User: How can a small protein grip a site that combines a strand's polar backbone with nonpolar and charged side chains? The target is bacterial archease, and the binder has 67 residues.

Target: MTAGFEILDHTADIGVRAWGRTPEEMFEHAVRALFHLMYDPATIAPRLAREVEVHAEGYEYLLVDLFNEILYLFDAEKLAFGDVTILELSPERARIRLVGEPFDPSRHEGRIYVKAATLHQLKVEKRDGLWMGEVYLDI

Starting binder: MKLKKLDIPLKVEGIESVFAVFDEDDVPVAAIVRFKGGPNPEVLKKLDKLLEEHPEEFKKAFKKFFQ

Folding the sequences together gives this model.
Amino acid sequence: MTAGFEILDHTADIGVRAWGRTPEEMFEHAVRALFHLMYDPATIAPRLAREVEVHAEGYEYLLVDLFNEILYLFDAEKLAFGDVTILELSPERARIRLVGEPFDPSRHEGRIYVKAATLHQLKVEKRDGLWMGEVYLDI
Amino acid sequence: MKLKKLDIPLKVEGIESVFAVFDEDDVPVAAIVRFKGGPNPEVLKKLDKLLEEHPEEFKKAFKKFFQ
């Protein structure tokens, strides 16, 4: 019983809400918010580019999968990004271009370490002509 | 784009801070919310109410999308 309580204590600590006139614009704003959370995107030079493609059933899962790919690129490949372009977006596929450079602690300041983007209360909806996305992050 | 901390009343238990990301025209395009103890339905309802009671910054953000 005690172990069950500890498992239930795993809640997301940070939420990101983003808005756009199109799904593409909302996705771009969400990704840029993630950059701002992890570091200062203005300090990241445009030295390399990476394309990321994810497949899922619906915008909600695409957004979480994109977030987790960006977190993976930071954790495993030590890459930080200052810019993003949405290349293709449908309810089943997202393809984006990320522009940045290797993260260098002597030149860049890390802000918040993000462990994962979660499915907790994940939402993408269109309301009154406005797309809104909401992703909760485990730190 | 730039990040700013929003000066909103944080009397809502479970919310530590709120930041907004602004575009080049000073329109908020995203919000980053730090929760104390994590988000849950009760805290999320309180956050929604807090944002409704301080609508001016968020009305400015939404004017662009409704005009």
């Amino acid at each position: 019983m005690t172990a069950g309580f500890e498992i239930l204590d795993h809640t997301a600590d940070i939420g990101v809400r983003a808005w756009g006139r199109t799904p593409e614009e909302m996705f771009e704003h969400a990704v840029r918010a993630l950059f701002h959370l992890m570091y200062d995107p203005a300090t990241i030079a445009p030295r390399l580019a990476r394309e990321v493609e994810v497949h899922a059933e619906g915008y909600e899962y695409l957004l979480v999968d994109l977030f987790n790919e960006i977190l993976y690129l930071f954790d495993a490949e030590k890459l930080a990004f200052g810019d993003v372009t949405i290349l293709e977006l449908s309810p089943e596929r997202a393809r984006i271009r990320l522009v940045g450079e290797p993260f260098d602690p002597s030149r860049h300041e890390g802000r918040i370490y993000v462990k994962a983007a979660t499915l907790h209360q994940l939402k993408v909806e269109k309301r009154d002509g406005l797309w809104m996305g909401e992703v909760y992050l485990d730190i | 784009m730039k990040l700013k901390k929003l000066d909103i009343p944080l009397k809502v238990e479970g919310i530590e801070s709120v930041f907004a990301v602004f575009d080049e025209d000073d329109v908020p395009v995203a919000a980053i919310v730090r929760f104390k103890g994590g988000p849950n339905p009760e805290v999320l309802k309180k956050l929604d109410k807090l944002l409704e009671e301080h609508p001016e910054e968020f009305k400015k953000a939404f004017k662009k999308f409704f005009q």

Expert: It must replace the hydrogen bonds to water that it displaces while fitting the surrounding side chains. All structures and outcomes here are computed, and none is confirmed by experiment.

User: The first candidate is Pro39→Leu/Phe65→Tyr. The binder's loop residue Pro39 touches target His120 and Tyr136, while its helical Phe65 meets Trp19, Gly20, Arg21 and Leu130. What happens?

Expert: The pair is predicted to improve binding and becomes the running best. Leu39 moves its backbone hydrogen bond from target His120 to Asp13, perhaps seating the loop better. Tyr65 retains Arg21 and Leu130. Neither mutation can be credited alone.

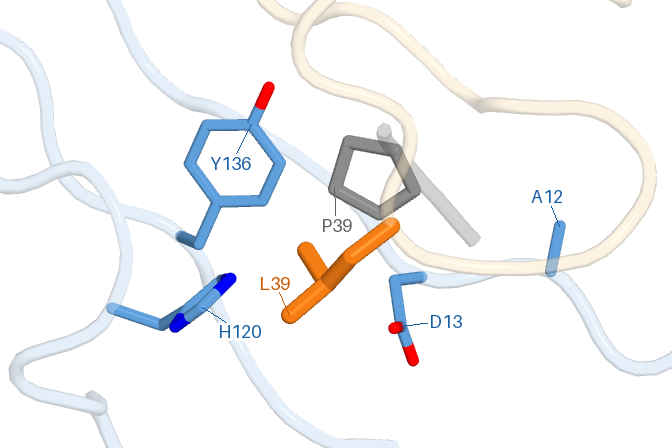
Pro39→Leu, with the old side chain gray, the new one orange, and target residues including Asp13, His120 and Tyr136 blue. Each close-up shows one of several predicted models, with close polar atoms joined by dashes; some don't hold up in repeat predictions, and the text doesn't count them.

User: What about Ala30→Asp/Phe35→Asn, in the binder's third strand? Ala30 touches target Ala18; Phe35 pairs with Asp13's backbone and contacts Ile14 and Tyr136.

Expert: Predicted binding is severely impaired. No reliable arrangement emerges, possibly because polar groups suit these nonpolar contacts poorly.

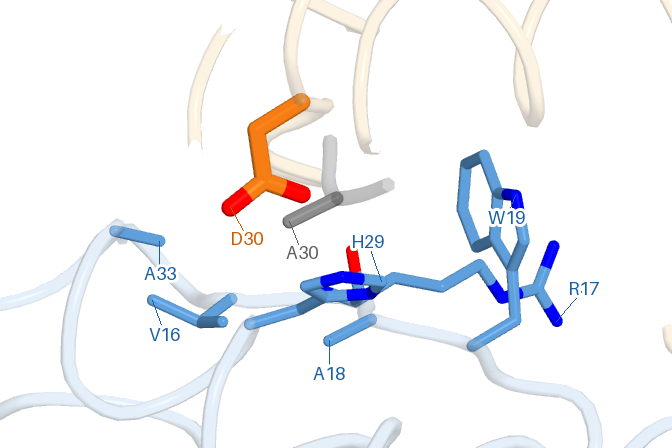
Ala30→Asp near target Ala18 and Ala33.

User: And Phe35→Leu/Asp48→Ala/Tyr65→Phe? Besides the two rings' contacts, this involves a salt bridge from the binder's helical Asp48 to target Arg17.

Expert: It greatly impairs modelled binding, leaving the binder's placement uncertain. Phe65 is tolerated in the starting binder, so the other mutations are likelier causes.

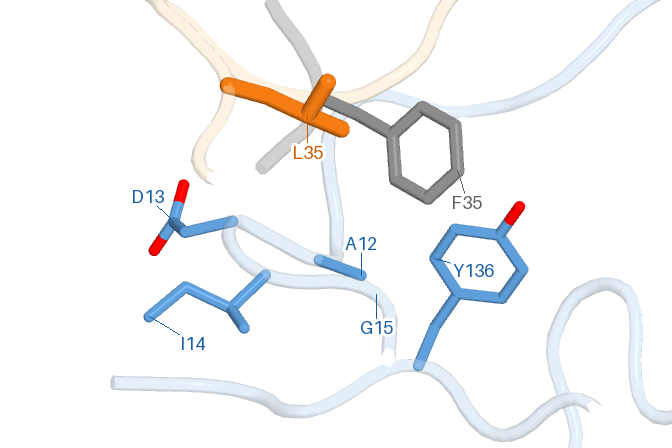
Phe35→Leu beside target Ile14 and Tyr136.

User: Next is Val33→Tyr/Lys36→Met. Val33 pairs with target Gly15's backbone; Lys36, in a loop, has no lasting partner.

Expert: This is predicted to impair binding. Tyr33 adds hydrogen bonds to target Glu134 and Tyr136, but binder Phe35 loses Ile14, suggesting that the added ring disturbs nearby packing.

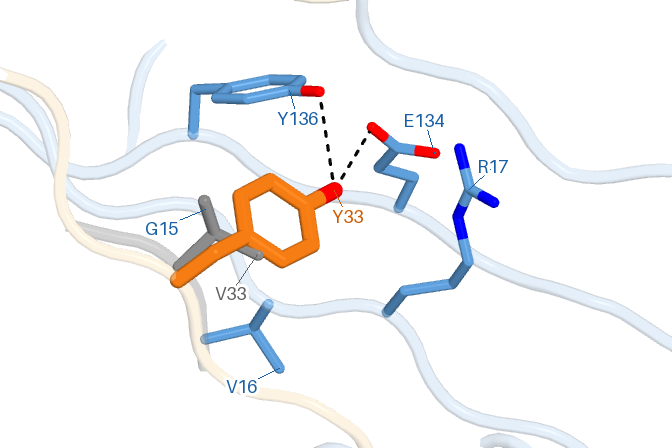
Val33→Tyr with target Gly15, Glu134 and Tyr136.

User: How does Val21→Leu/Leu39→Val fare? Val21, in the second strand, touches target Ala33 and His36; Leu39 touches Asp13, His120 and Tyr136.

Expert: Predicted binding improves, making this the running best. The longer Leu21 also reaches target Arg32. Val39 restores the hydrogen bond to His120 and contacts Gln121 and Tyr136. Either could tighten the fit.

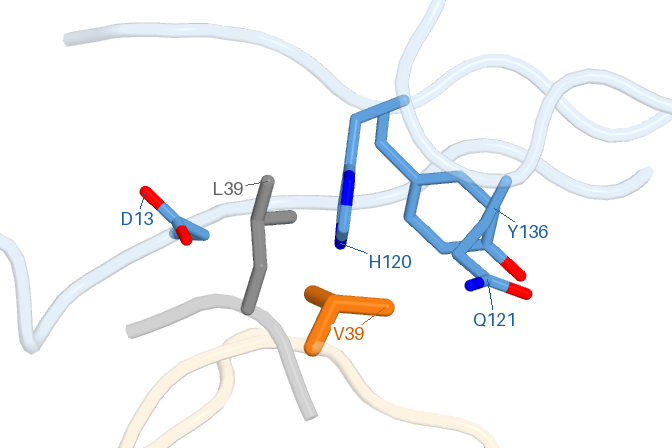
Leu39→Val among target His120, Gln121 and Tyr136.

User: Consider Met1→Ser/Leu44→Tyr. The terminal Met1 rests against target Arg32, and the helical Leu44 against Gln121 and Tyr136.

Expert: The pair is expected to impair binding. Ser1 hydrogen-bonds to target His36 and Tyr44 to Tyr136, but binder Val39 loses its His120 bond. The new bonds may not repay the lost contacts.

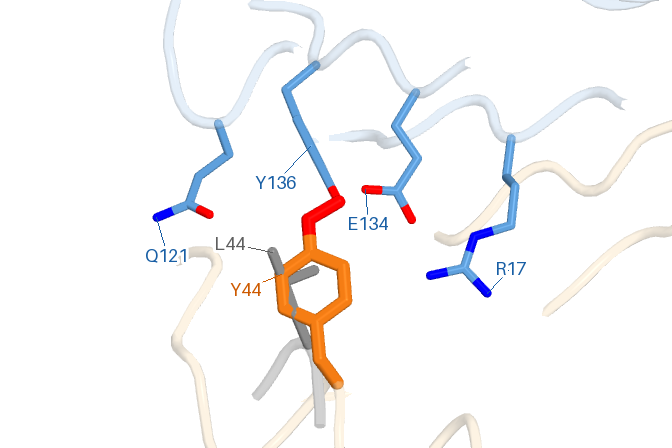
Leu44→Tyr near target Gln121, Glu134 and Tyr136.

User: What of Leu21→Arg/Leu44→Tyr, which also replaces the leucine lying against target Arg32, Ala33 and His36?

Expert: Modelled binding is sharply impaired, with no dependable pose. Placing a positive charge beside target Arg32 plausibly adds to any cost of Tyr44.

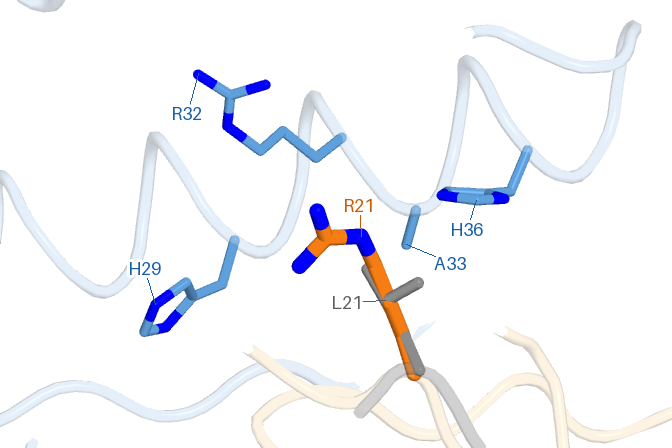
Leu21→Arg facing target Arg32, Ala33 and His36.

User: And Ala31→Ile/Asp48→Asn/Phe66→Arg? Ala31 pairs with target Arg17's backbone, Asp48 bridges to its charge, and Phe66, in the tail, touches Asp128 and Leu130.

Expert: Together they are predicted to improve binding, and all enter the running best. Ile31 covers target Arg17 and Trp19, Asn48 hydrogen-bonds to Arg17, and Arg66 bonds to Asp128's backbone. Isoleucine suits strands and buries more surface than alanine, which may contribute.

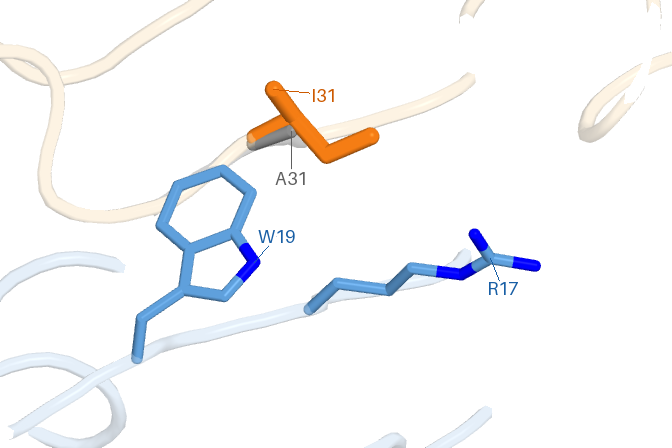
Ala31→Ile against target Arg17 and Trp19.

User: What about Leu21→Tyr/Val33→Leu? Leu21 lies along the target helix, and Val33 pairs with target Gly15.

Expert: This strongly impairs predicted binding. Tyr21 keeps only target His36, and although Leu33 stays paired, binder Ile32 and Phe35 lose contacts. The extra bulk may unseat the strand.

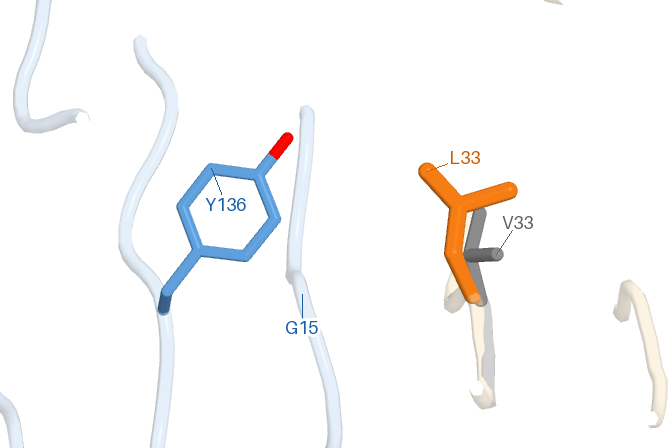
Val33→Leu beside target Gly15 and Tyr136.

User: Take Gly38→Gln/Val39→Tyr/Asn48→Glu. Gly38 grazes target Thr11 and Ala12, Val39 now hydrogen-bonds to Ala12 and His120, and Asn48 to Arg17.

Expert: A large impairment of binding is predicted. Glu48 forms a salt bridge with target Arg17, but Tyr39 lacks both backbone bonds. The loop probably cannot settle with these larger residues.

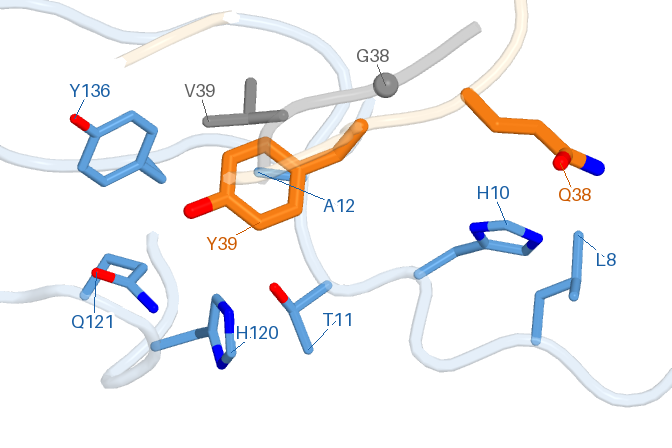
Gly38→Gln/Val39→Tyr near target Thr11, Ala12 and His120.

User: And Ile31→Phe/Ile32→Thr/Gln67→Ala? Ile31 covers target Arg17 and Trp19, Ile32 touches Ala33 and Leu37, and the terminal Gln67 meets Arg21 and Gly129.

Expert: Computed binding is heavily impaired. Phe31's side chain misses target Arg17, Thr32 loses Ala33, and Ala67 disengages. Threonine's hydroxyl may suit that nonpolar patch poorly, though all three losses could matter.

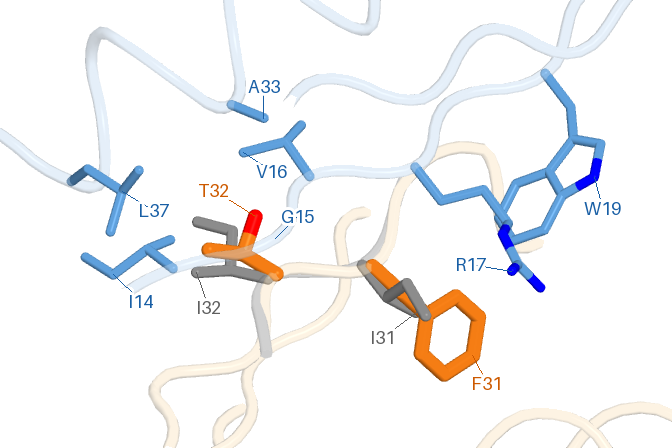
Ile31→Phe/Ile32→Thr with target Arg17, Trp19, Ala33 and Leu37.

User: What does Ile31→Gly/Val39→Pro/Gln67→Arg do? The old residues' target partners include Trp19, His120 and Gly129, respectively.

Expert: It is predicted to impair binding greatly. Gly31 keeps only backbone pairing, Pro39 only target Tyr136, and Arg67 makes glancing contact. Proline lacks an amide hydrogen, which may explain the lost bond to target Ala12.

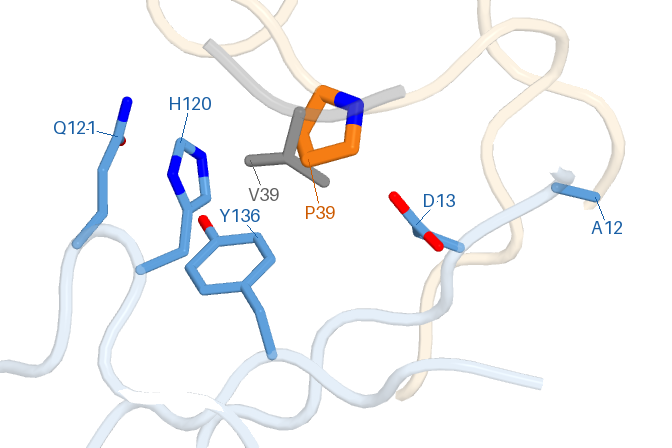
Val39→Pro near target Ala12, His120 and Tyr136.

User: How about Met1→Ser/Ile31→Met/Ile32→Val? Met1 touches target Arg32, while the isoleucines cover Arg17, Trp19, Ala33 and Leu37.

Expert: Modelled binding is impaired. Ser1 only brushes target Arg32, Met31's side chain misses Arg17, and Val32 trades Ala33 for Val16. Shape seems to matter even among nonpolar residues.

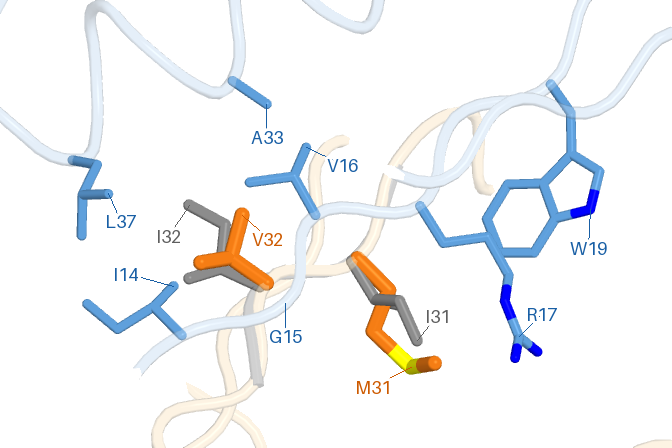
Ile31→Met/Ile32→Val beside target Val16, Trp19 and Leu37.

User: Next is Phe35→Leu/Tyr65→Phe/Arg66→Phe. Phe35 touches target Asp13, Ile14 and Tyr136; Tyr65 now meets Gly20, Arg21, Glu25 and His29; Arg66 bonds to Asp128.

Expert: These are expected to impair binding. Leu35's side chain keeps only target Tyr136, and both new phenylalanines settle on Leu130. Reduced strand packing or the lost polar partners could be responsible.

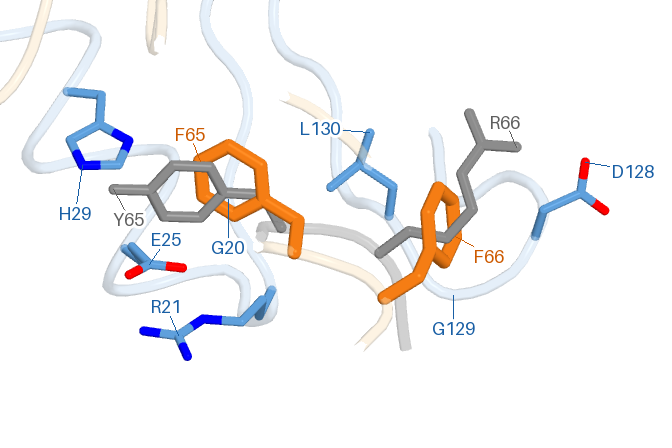
Tyr65→Phe/Arg66→Phe around target Arg21, Glu25, Asp128 and Leu130.

User: And Val29→Phe/Phe35→Lys? Val29 pairs with target Trp19 and touches His29, at the opposite end of the strand from Phe35's contact with Ile14.

Expert: Predicted binding is badly impaired. Phe29 keeps its partners, but Lys35's side chain misses target Asp13 and Ile14. The flat aromatic face at 35 appears hard to replace, though Phe29 may also crowd its neighbors.

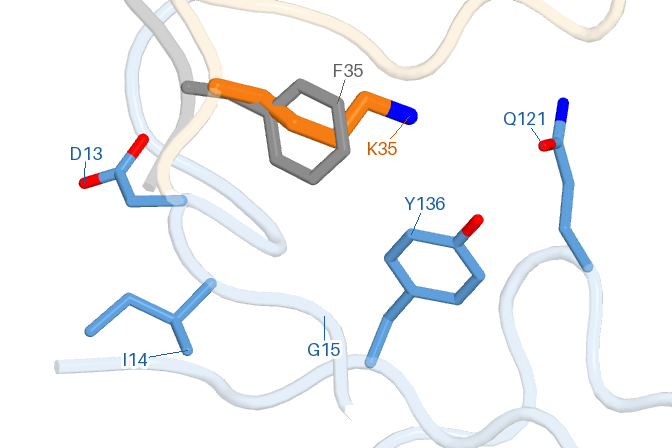
Phe35→Lys with target Asp13, Ile14 and Tyr136.

User: What about Val39→Leu/Leu47→Ala? Val39 bonds to target Ala12 and His120; the helical Leu47 skims Arg17.

Expert: The pair severely impairs computed binding. Leu39 loses both bonds, and Ala47 has no steady partner. Since Leu39 appears in an earlier improvement, lost support within the binder from Leu47 may contribute.

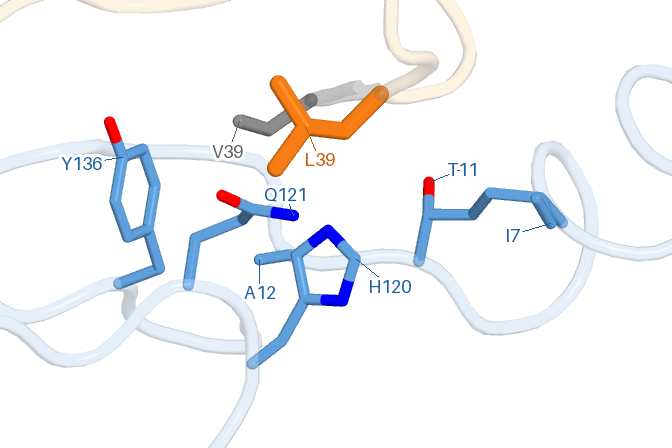
Val39→Leu among target Ala12, His120 and Tyr136.

User: Consider Ile31→Leu/Tyr65→Lys. Ile31 covers target Arg17 and Trp19, and Tyr65 reaches from Gly20 to His29.

Expert: Binding is predicted to be impaired. Leu31's side chain misses target Arg17, Lys65 disengages, and binder Arg66 loses Asp128. The tyrosine ring may help position the tail.

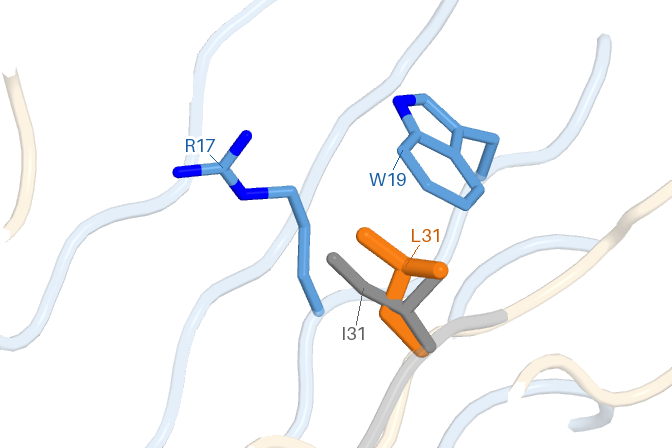
Ile31→Leu beside target Arg17 and Trp19.

User: And Arg34→Lys/Leu51→Gly? Arg34, in the third strand, touches target Ile14; Leu51 hardly reaches Arg17.

Expert: Modelled binding is greatly impaired. Lys34 still touches target Ile14, so direct contacts explain little. Glycine may destabilize the binder's first helix, consistent with contacts lost elsewhere to target His120, Gln121 and Trp19.

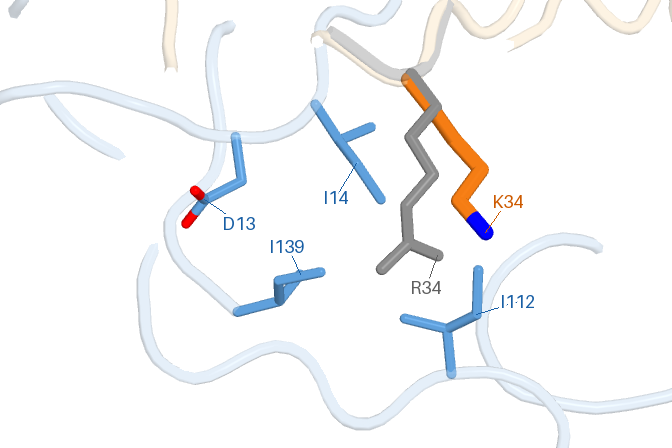
Arg34→Lys near target Asp13 and Ile14.

User: Which candidate is best overall?

Expert: The one carrying Val21→Leu/Ala31→Ile/Pro39→Val/Asp48→Asn/Phe65→Tyr/Phe66→Arg. These mutations are predicted to improve binding greatly over the start, with a confidently modelled interface.

Final binder: MKLKKLDIPLKVEGIESVFALFDEDDVPVAIIVRFKGGVNPEVLKKLNKLLEEHPEEFKKAFKKYRQ

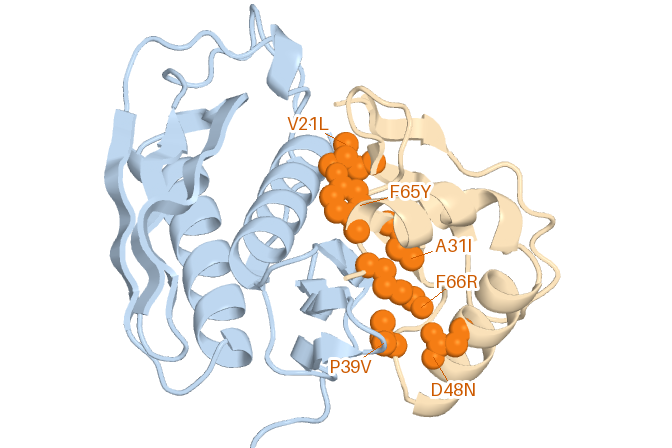
The final complex, with the target pale blue, the binder pale orange and the changed side chains as orange spheres.

User: What does this target want from a binder?

Expert: The predictions favor a strand whose positions 29, 31, 33 and 35 pair with the backbone of target Trp19, Arg17, Gly15 and Asp13. On the binder, they favor isoleucines at 31 and 32, compact valines at 33 and 39, phenylalanine at 35, and leucine at 21 against the target helix. Binder Asn48, Tyr65 and Arg66 meet polar partners around this core.

They disfavor polar replacements at binder 21, 30, 32 and 35, bulky rings at 21, 33 and 39, and trimming the helical leucines at 47 and 51. Because the mutations come in groups, each single-position preference remains an inference.